Client: The target is a bacterial thioredoxin-dependent peroxiredoxin, an enzyme that reduces peroxides.

Its sequence: MAKMPKSGDKAPDFEAETYEGKKVKLSDFKNKKTVALYFYPKDNTPGCTKEACSMRDGMKELEKLGIQVLGVSTDSVKSHEGFRDKYNLNFPLLSDKSKNIVTAYGVESDYGSAKRVTFLIDKTGIIRHIWEKVNTAGHSDEVINKIKELGLY

My starting minibinder, 78 residues long: MKTFIIYLDVDEDLDLDELEDLAAVIAAKYYQENVDPDYIFYYGAIEEVTPEYVIANLYLPDKGKSYRFIHKINNKNR

Modelled complex:
């Protein structure tokens, strides 16, 4: 299993499918946006729903700060579309069914799902902060506060 | 209603959100592997959460089925 990268490391690049068959690469945001890349275990579970709804509710402020939010789980695109529609999510959910992303970030759980970990990646592609413990209902505030603290807006 | 008992070893105490999500992940994995890989929802599936166990129900109302999962949690460091 790949070791989780640390603050100061280059964030591993990836390409993943999101809604409607669209594809997203982390490198799409290099020199453009700071990225909040958050991993979560599974669509529609209580903790993951609190976390996604927190990020949804914080999106106005995150967009004002120029931040791209990307959610990653090992669920299918079809599951992500259902999750988005049920909770009116307003940011991309990336499907890592292949587990290439969770492997590269060292966040695969013993059960094959993604661990609840968030990486804050600056415009140069460098990891600036990692939450290995996430306050699910308050996670957008945690991210917003850290971005302001580090001046990553 | 079928009931399954799952024994989980963890390295650290999990908070309630982590326990609920772990229970949901395992119940969904069982259903995906044995029934329908694309049919997953978790209707009020958490019946009870304690540090020692989580009881989750996977409700499938359009299939007329439910499954109850008792997840017994062992913190290997205690």
């Amino acid at each position: 299993m790949a070791k989780m990268p640390k603050s100061g490391d280059k964030a591993p690049d990836f390409e993943a499918e999101t809604y409607e068959g669209k594809k997203v690469k982390l490198s799409d945001f290099k020199n453009k946006k700071t990225v909040a890349l958050y991993f979560y275990p599974k669509d529609n579970t209580p903790g993951c729903t609190k976390e996604a709804c927190s990020m949804r509710d914080g999106m106005k402020e995150l967009e004002k700060l120029g931040i791209q939010v990307l959610g990653v789980s090992t669920d299918s695109v079809k599951s992500h579309e259902g999750f988005r529609d049920k909770y009116n999510l307003n940011f991309p959910l990336l499907s890592d069914k292949s587990k290439n992303i969770v492997t590269a970030y060292g966040v695969e759980s013993d059960y094959g799902s993604a661990k609840r970990v968030t990486f804050l990646i600056d415009k140069t592609g460098i990891i600036r902060h990692i939450w290995e413990k996430v306050n699910t209902a308050g996670h957008s505030d945690e991210v917003i506060n850290k971005i302001k603290e580090l001046g990553l807006y | 209603m079928k009931t399954f008992i799952i024994y989980l070893d963890v390295d650290e105490d999990l908070d309630l959100d982590e326990l609920e999500d772990l229970a949901a992940v395992i119940a969904a994995k069982y259903y995906q592997e044995n029934v329908d890989p694309d049919y997953i929802f978790y209707y009020g599936a958490i019946e009870e959460v304690t540090p020692e166990y989580v009881i989750a129900n996977l409700y499938l109302p359009d299939k007329g089925k439910s499954y109850r999962f008792i997840h017994k949690i062992n913190n290997k460091n205690r």

What is the site like?

Consultant: It spans loops and helices, including much of the target's Pro41 to Lys50 stretch, along with Lys78, Ser79, Tyr111, Ser113, Arg116 and Lys133. The starting binder has no reliable placement on it. All structures and outcomes here are a model's predictions, plausible but not measured.

Client: What does D21Y/I26V do?

Consultant: It gives a predicted loss against the start. In the binder's first helix, an acid becomes an aromatic and an isoleucine is shortened. Neither design is placed reliably, so contacts cannot explain the result. The start remains the reference, meaning the best design so far.

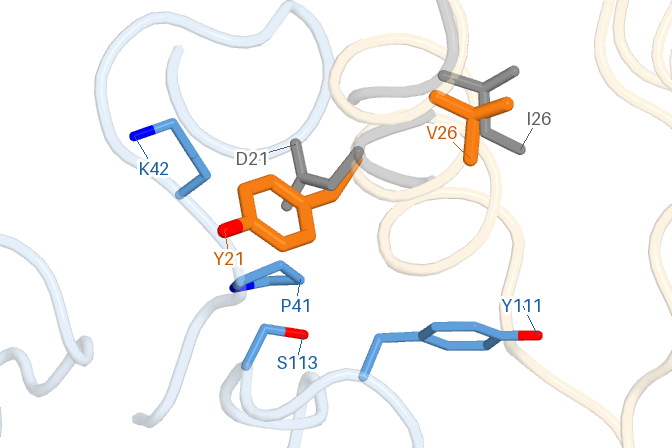
D21Y/I26V near target Pro41, Lys42, Tyr111 and Ser113, with the old binder overlaid on the new pose, old side chains gray, new ones orange and target residues blue. In every panel, a dashed line is a polar contact in that particular model; the text follows the consensus of the predictions, so the two can differ.

Client: And A56F?

Consultant: That is predicted to boost binding greatly, and the variant becomes the reference. The binder now has a defined pose, although its Phe56, on the third strand, makes no consistent contact with the target. The larger side chain may fill space within the binder and steady its fold, but that is an inference.

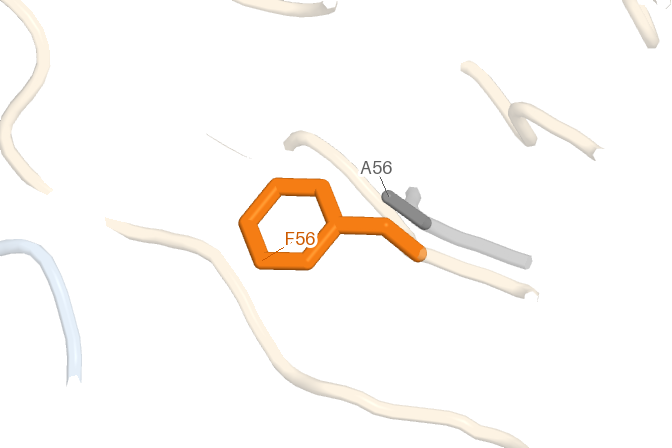
A56F, with no target residue near enough to show.

Client: How does I26V/I40K compare?

Consultant: It is far less likely to bind, by the model, and its placement becomes uncertain. In the reference, binder Ile26 rests against target Tyr111, and Ile40, in a binder loop, against target Lys78 and Ser79. Valine may weaken the first contact, while lysine would bring positive charges together at the second. Either could be responsible.

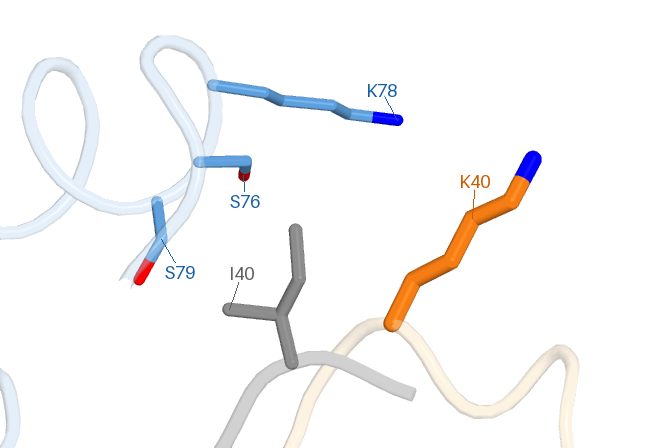
I40K near target Ser76, Lys78 and Ser79, with the variant overlaid on the earlier pose.

Client: What about E18R/Q32F, both in the first helix?

Consultant: The pair is predicted to be harmful. Binder Glu18 forms a salt bridge with target Lys133, which arginine cannot keep. Binder Phe32 leans on target Lys42, which the glutamine only grazes. The binder shifts, gaining backbone hydrogen bonds to target Asn44 but losing others of its contacts, including a salt bridge to target Lys50. Charge reversal is a plausible cause, though it is not isolated.

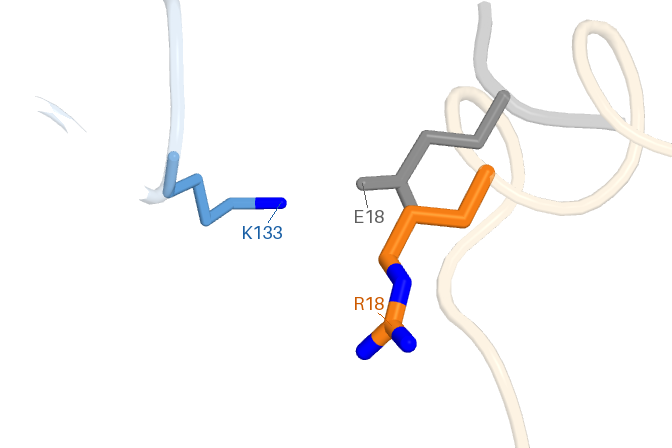
E18R beside target Lys133.

Client: What happens with E12D/D21A?

Consultant: It is predicted to diminish binding. Binder position 12 has no lasting target contact either way. Binder Asp21, however, hydrogen-bonds to target Thr45 and the backbone of Gly47 and Cys48, and forms a salt bridge with target Arg116. Alanine offers only a nonpolar contact with target Pro41. Losing that network probably matters most, though binder Phe41 also loses contacts.

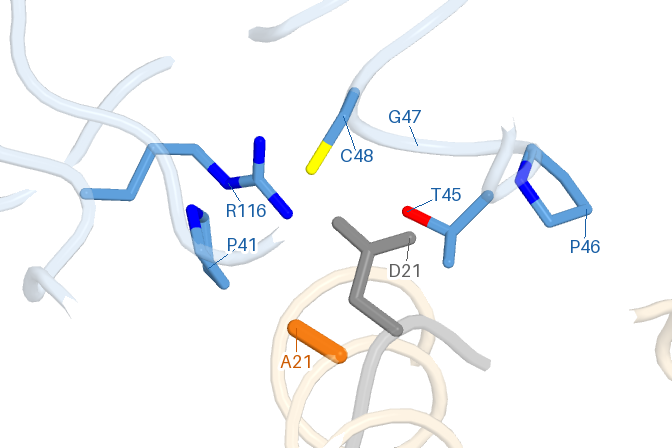
D21A among target Pro41, Thr45, Gly47, Cys48 and Arg116.

Client: And Q32Y alone?

Consultant: A large predicted loss. Binder Gln32 only brushes target Lys42, yet with tyrosine there the model cannot place the binder reliably. So faint a contact does not explain so large an effect, though a rigid ring may fit poorly here.

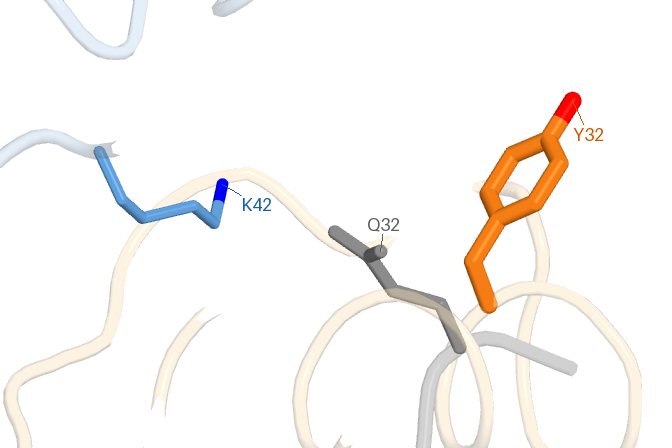
Q32Y beside target Lys42.

Client: How does L22I fare?

Consultant: The model makes it less likely to bind. Both side chains meet target Tyr111, but binder Asp21 loses its hydrogen bond to target Cys48, and binder Phe41 lets go of target Asn44. Isoleucine branches closer to the backbone, which may alter how the helix sits.

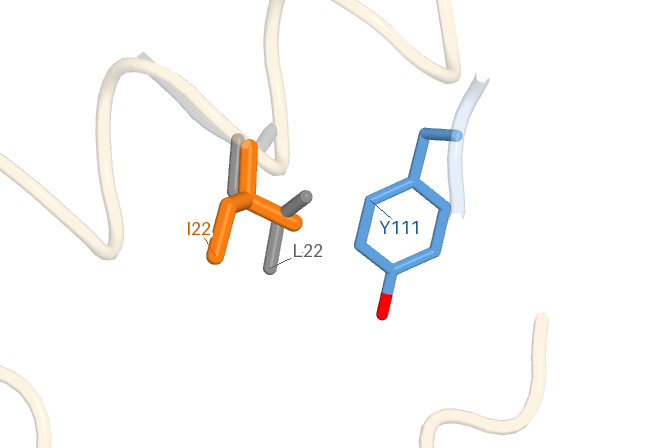
L22I beside target Tyr111.

Client: What of Y42L, in a binder loop?

Consultant: That mutation is predicted to be harmful. Binder Tyr42 has a backbone hydrogen bond to target Lys86, whereas leucine holds no consistent contact. The neighboring binder Phe41 also loses its hydrogen bond to target Asn44 and its packing with Thr45, suggesting that the loop settles differently.

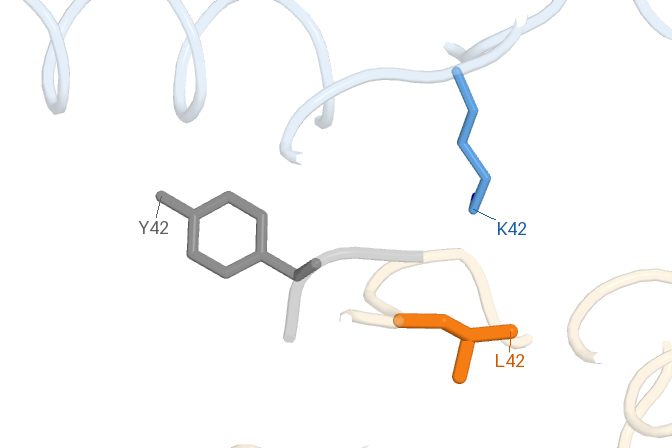
Y42L near target Lys42, with the old binder overlaid on the new pose.

Client: And I40M/Y42H, in the same loop?

Consultant: Together they give a predicted loss. Binder Met40 meets target Lys78 and Ser79, as isoleucine does. Binder His42 lacks the hydrogen bond to target Lys86 and only skims target Asn44 and Ser79. The visible change is at position 42, but the two effects cannot be separated.

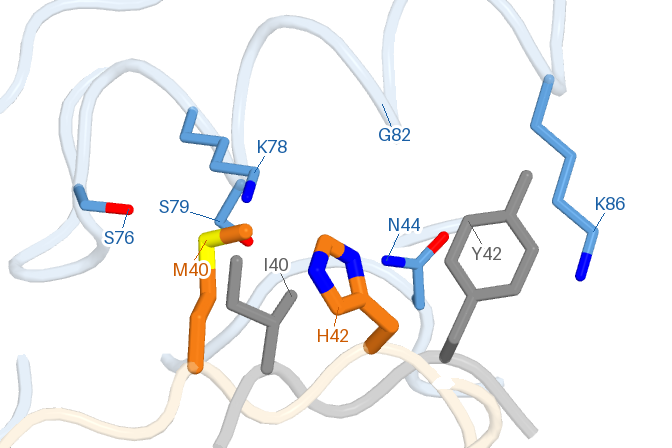
I40M/Y42H with target Asn44, Lys78, Ser79 and Lys86.

Client: What does V25D do?

Consultant: It is predicted to diminish binding sharply, leaving no dependable pose. Val25, on the binder's first helix, nestles against target Pro41 and Lys42. Aspartate might seem a good partner for lysine, but it would probably have to shed water to occupy this nonpolar contact, which is costly for a charged group.

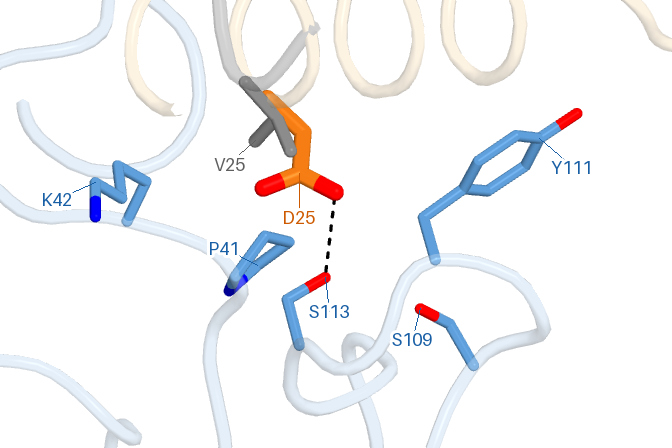
V25D among target Pro41, Lys42, Tyr111 and Ser113.

Client: How about A24M/F41N?

Consultant: This variant is less likely to bind, by the model. Binder Met24 reaches target Pro46 in addition to the Thr45 that alanine touches. Binder Asn41 barely reaches target Asn44, whereas phenylalanine lies against Asn44 and Thr45 and adds a backbone hydrogen bond. The pose moves, and binder Asp21 loses hydrogen bonds to target Thr45 and Cys48. The added packing seems a poor trade for those losses.

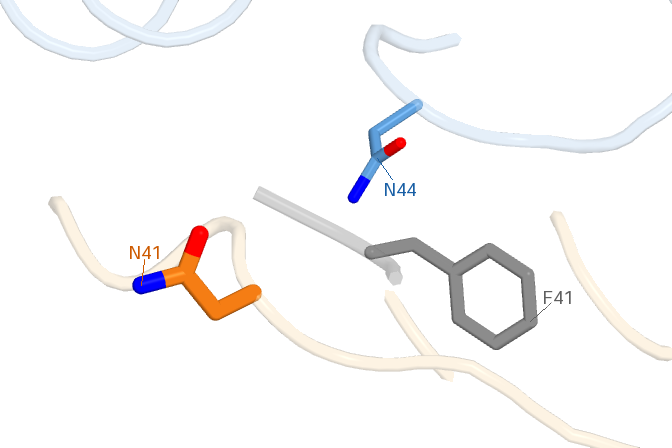
F41N near target Asn44, with the old binder overlaid on the new pose.

Client: And Q32H?

Consultant: It is predicted to be very harmful, and the binder's placement becomes uncertain. All three rings tried at binder position 32 now accompany losses, although phenylalanine comes with a second mutation. Flexible glutamine may suit this part of the helix for reasons beyond its light touch on target Lys42.

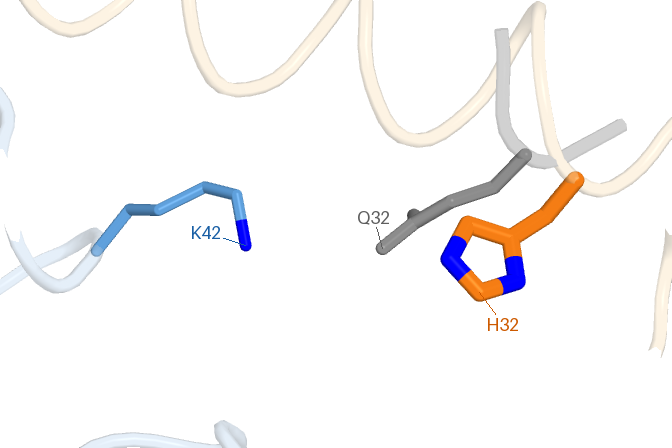
Q32H beside target Lys42.

Client: What comes of K29M?

Consultant: Predicted binding is about unchanged, so the reference stays. Binder Lys29 only grazes target Tyr111, while methionine settles against target Lys42, Gly112 and Ser113. Meanwhile binder Asp21 loses its hydrogen bond to target Cys48, so the gains and losses may cancel.

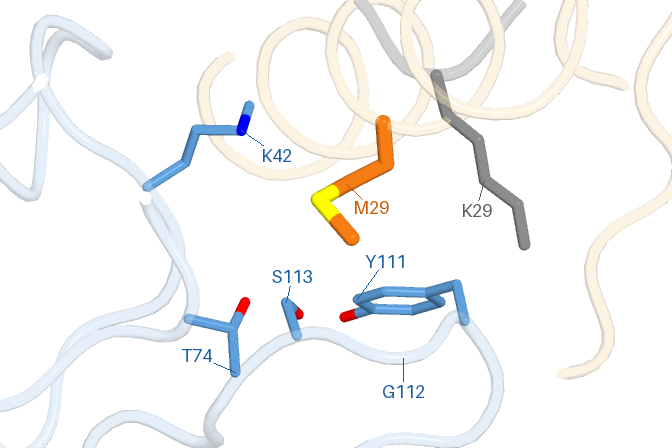
K29M among target Lys42, Tyr111, Gly112 and Ser113.

Client: And L8M/F41Q?

Consultant: The predicted loss is large, with no trustworthy pose. Leu8, on the binder's first strand, touches target Tyr111 in the reference, and binder Phe41 covers target Asn44 and Thr45. Both variants with a polar amide at position 41 fare worse, hinting that the ring is useful, but neither changes it alone.

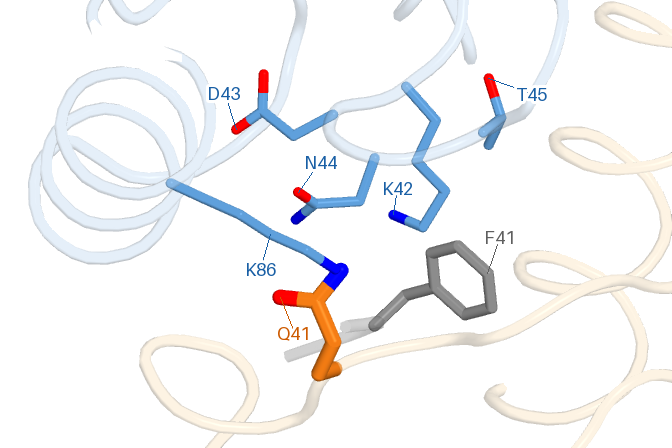
F41Q near target Lys42, Asn44, Thr45 and Lys86, with the variant overlaid on the earlier pose.

Client: What about Y42S/E47R?

Consultant: It brings a predicted gain, and both mutations enter the reference. Binder Ser42 only skims target Asn44 and Lys86, giving up the hydrogen bond, and position 47, on the binder's second strand, has no lasting contact before or after. Binder Val25 gains packing with target Ser113, and binder Lys29 with target Tyr111, although the salt bridge to target Lys133 goes. The helix may sit more snugly, but neither mutation can take sole credit.

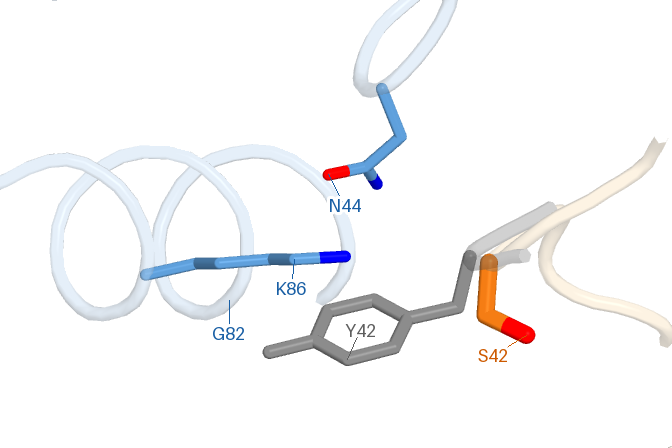
Y42S with target Asn44, Gly82 and Lys86.

Client: From there, what does D21Y/S42Y do?

Consultant: Binding becomes far less likely, by the model, and no clear pose remains. Restoring binder Tyr42 returns a residue that is compatible with the earlier pose, so suspicion falls mainly on position 21. A bulky, neutral tyrosine could hardly reproduce the aspartate's bonds to target Thr45, Gly47, Cys48 and Arg116.

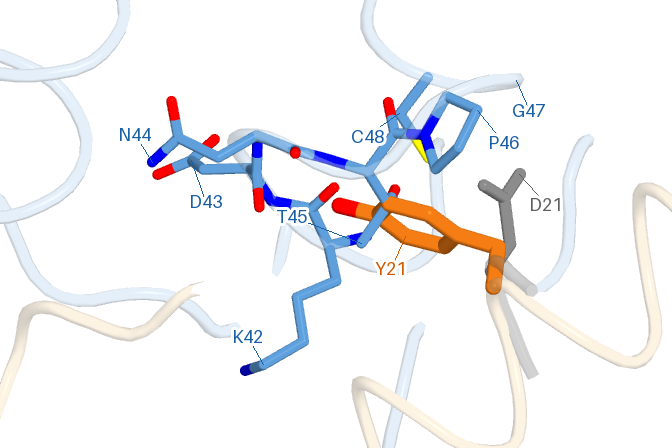
D21Y near target Thr45, Pro46, Gly47 and Cys48, with the variant overlaid on the earlier pose.

Client: How does I46E/N74P fare?

Consultant: It is predicted to be helpful and becomes the reference. These positions, on the binder's second and fourth strands, have no consistent target contact before or after. Elsewhere, binder Glu18 gains salt bridges with target Arg116 and Lys133, and binder Asp13 a backbone hydrogen bond to that lysine, while binder Phe41 leaves target Asn44 and Thr45. The benefit appears indirect, perhaps through better charge pairing, and could come from either mutation.

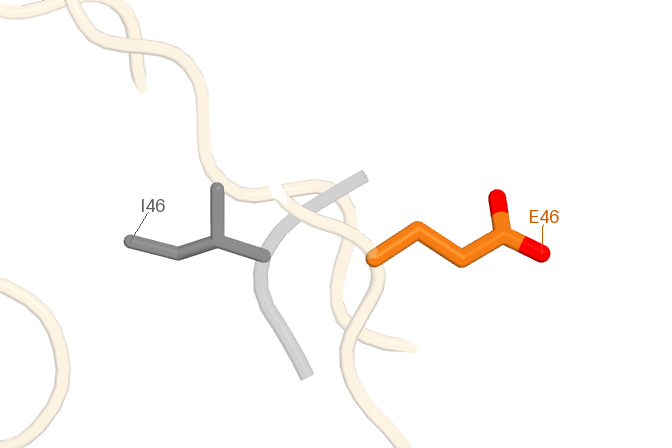
I46E, with no target residue near enough to show.

Client: And V35Y/N77F?

Consultant: The pair is predicted to be harmless but brings no clear gain, so it is not kept. Binder positions 35, in the first helix, and 77, in a loop, have no lasting target contact with either the old or the new side chains, which fits the lack of effect.

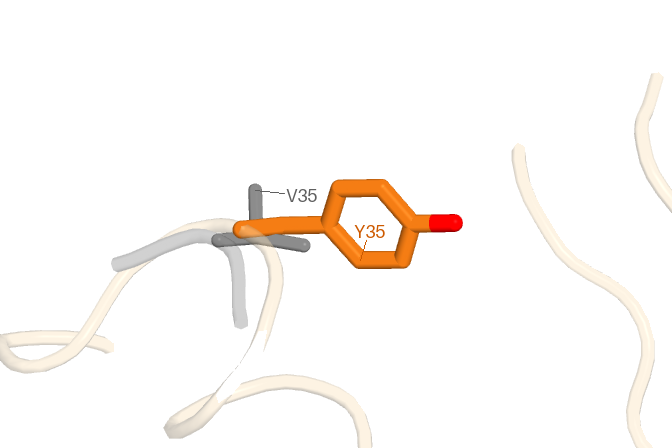
V35Y, with no target residue within drawing range.

Client: Which design is best overall?

Consultant: The one carrying Y42S/I46E/E47R/A56F/N74P. It shows a large predicted gain over the start, and the model is confident of its interface.

Its sequence: MKTFIIYLDVDEDLDLDELEDLAAVIAAKYYQENVDPDYIFSYGAEREVTPEYVIFNLYLPDKGKSYRFIHKIPNKNR

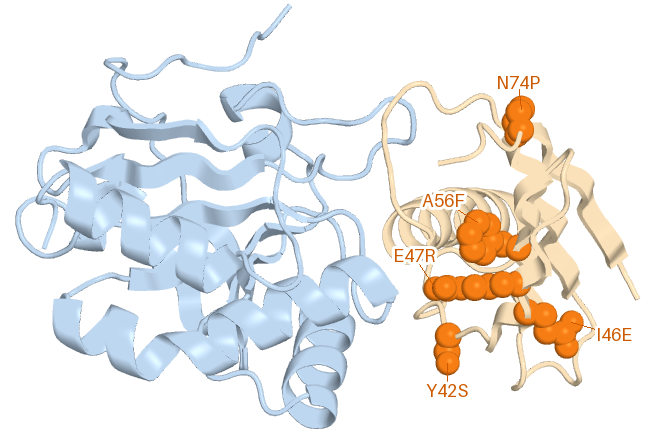
The whole final complex, with the target pale blue, the binder pale orange and side chains that differ from the start as orange spheres.

Client: So what does this target want from a binder?

Consultant: The predictions favor an acidic stretch, in and just before the first helix, facing the target's basic residues. Binder Asp21 is central, its short carboxylate side chain engaging target Thr45, Arg116 and the backbone of Gly47 and Cys48. Binder Asp15 and Asp17 pair with target Lys50, and binder Glu18 with target Arg116 and Lys133.

Further along, they favor nonpolar packing: binder Leu22 and Ile26 against target Tyr111, and binder Val25 against target Pro41, Lys42 and Ser113. Binder position 29 accepts lysine or methionine. In the following loop, binder Ile40 meets target Lys78 and Ser79, while the binder's aromatic Phe41 and Tyr43 meet target Lys42 and Thr45 respectively.

They argue against aspartate at binder position 25, isoleucine at 22 and rings at 32. With less certainty, since those mutations come in pairs, they also disfavor replacing Asp21, putting positive charge at 18 or 40, and putting polar amides at 41. The retained mutations all lie outside the main contacts, so the predictions favor preserving this binding face while adjusting the scaffold around it, most clearly with phenylalanine at binder position 56.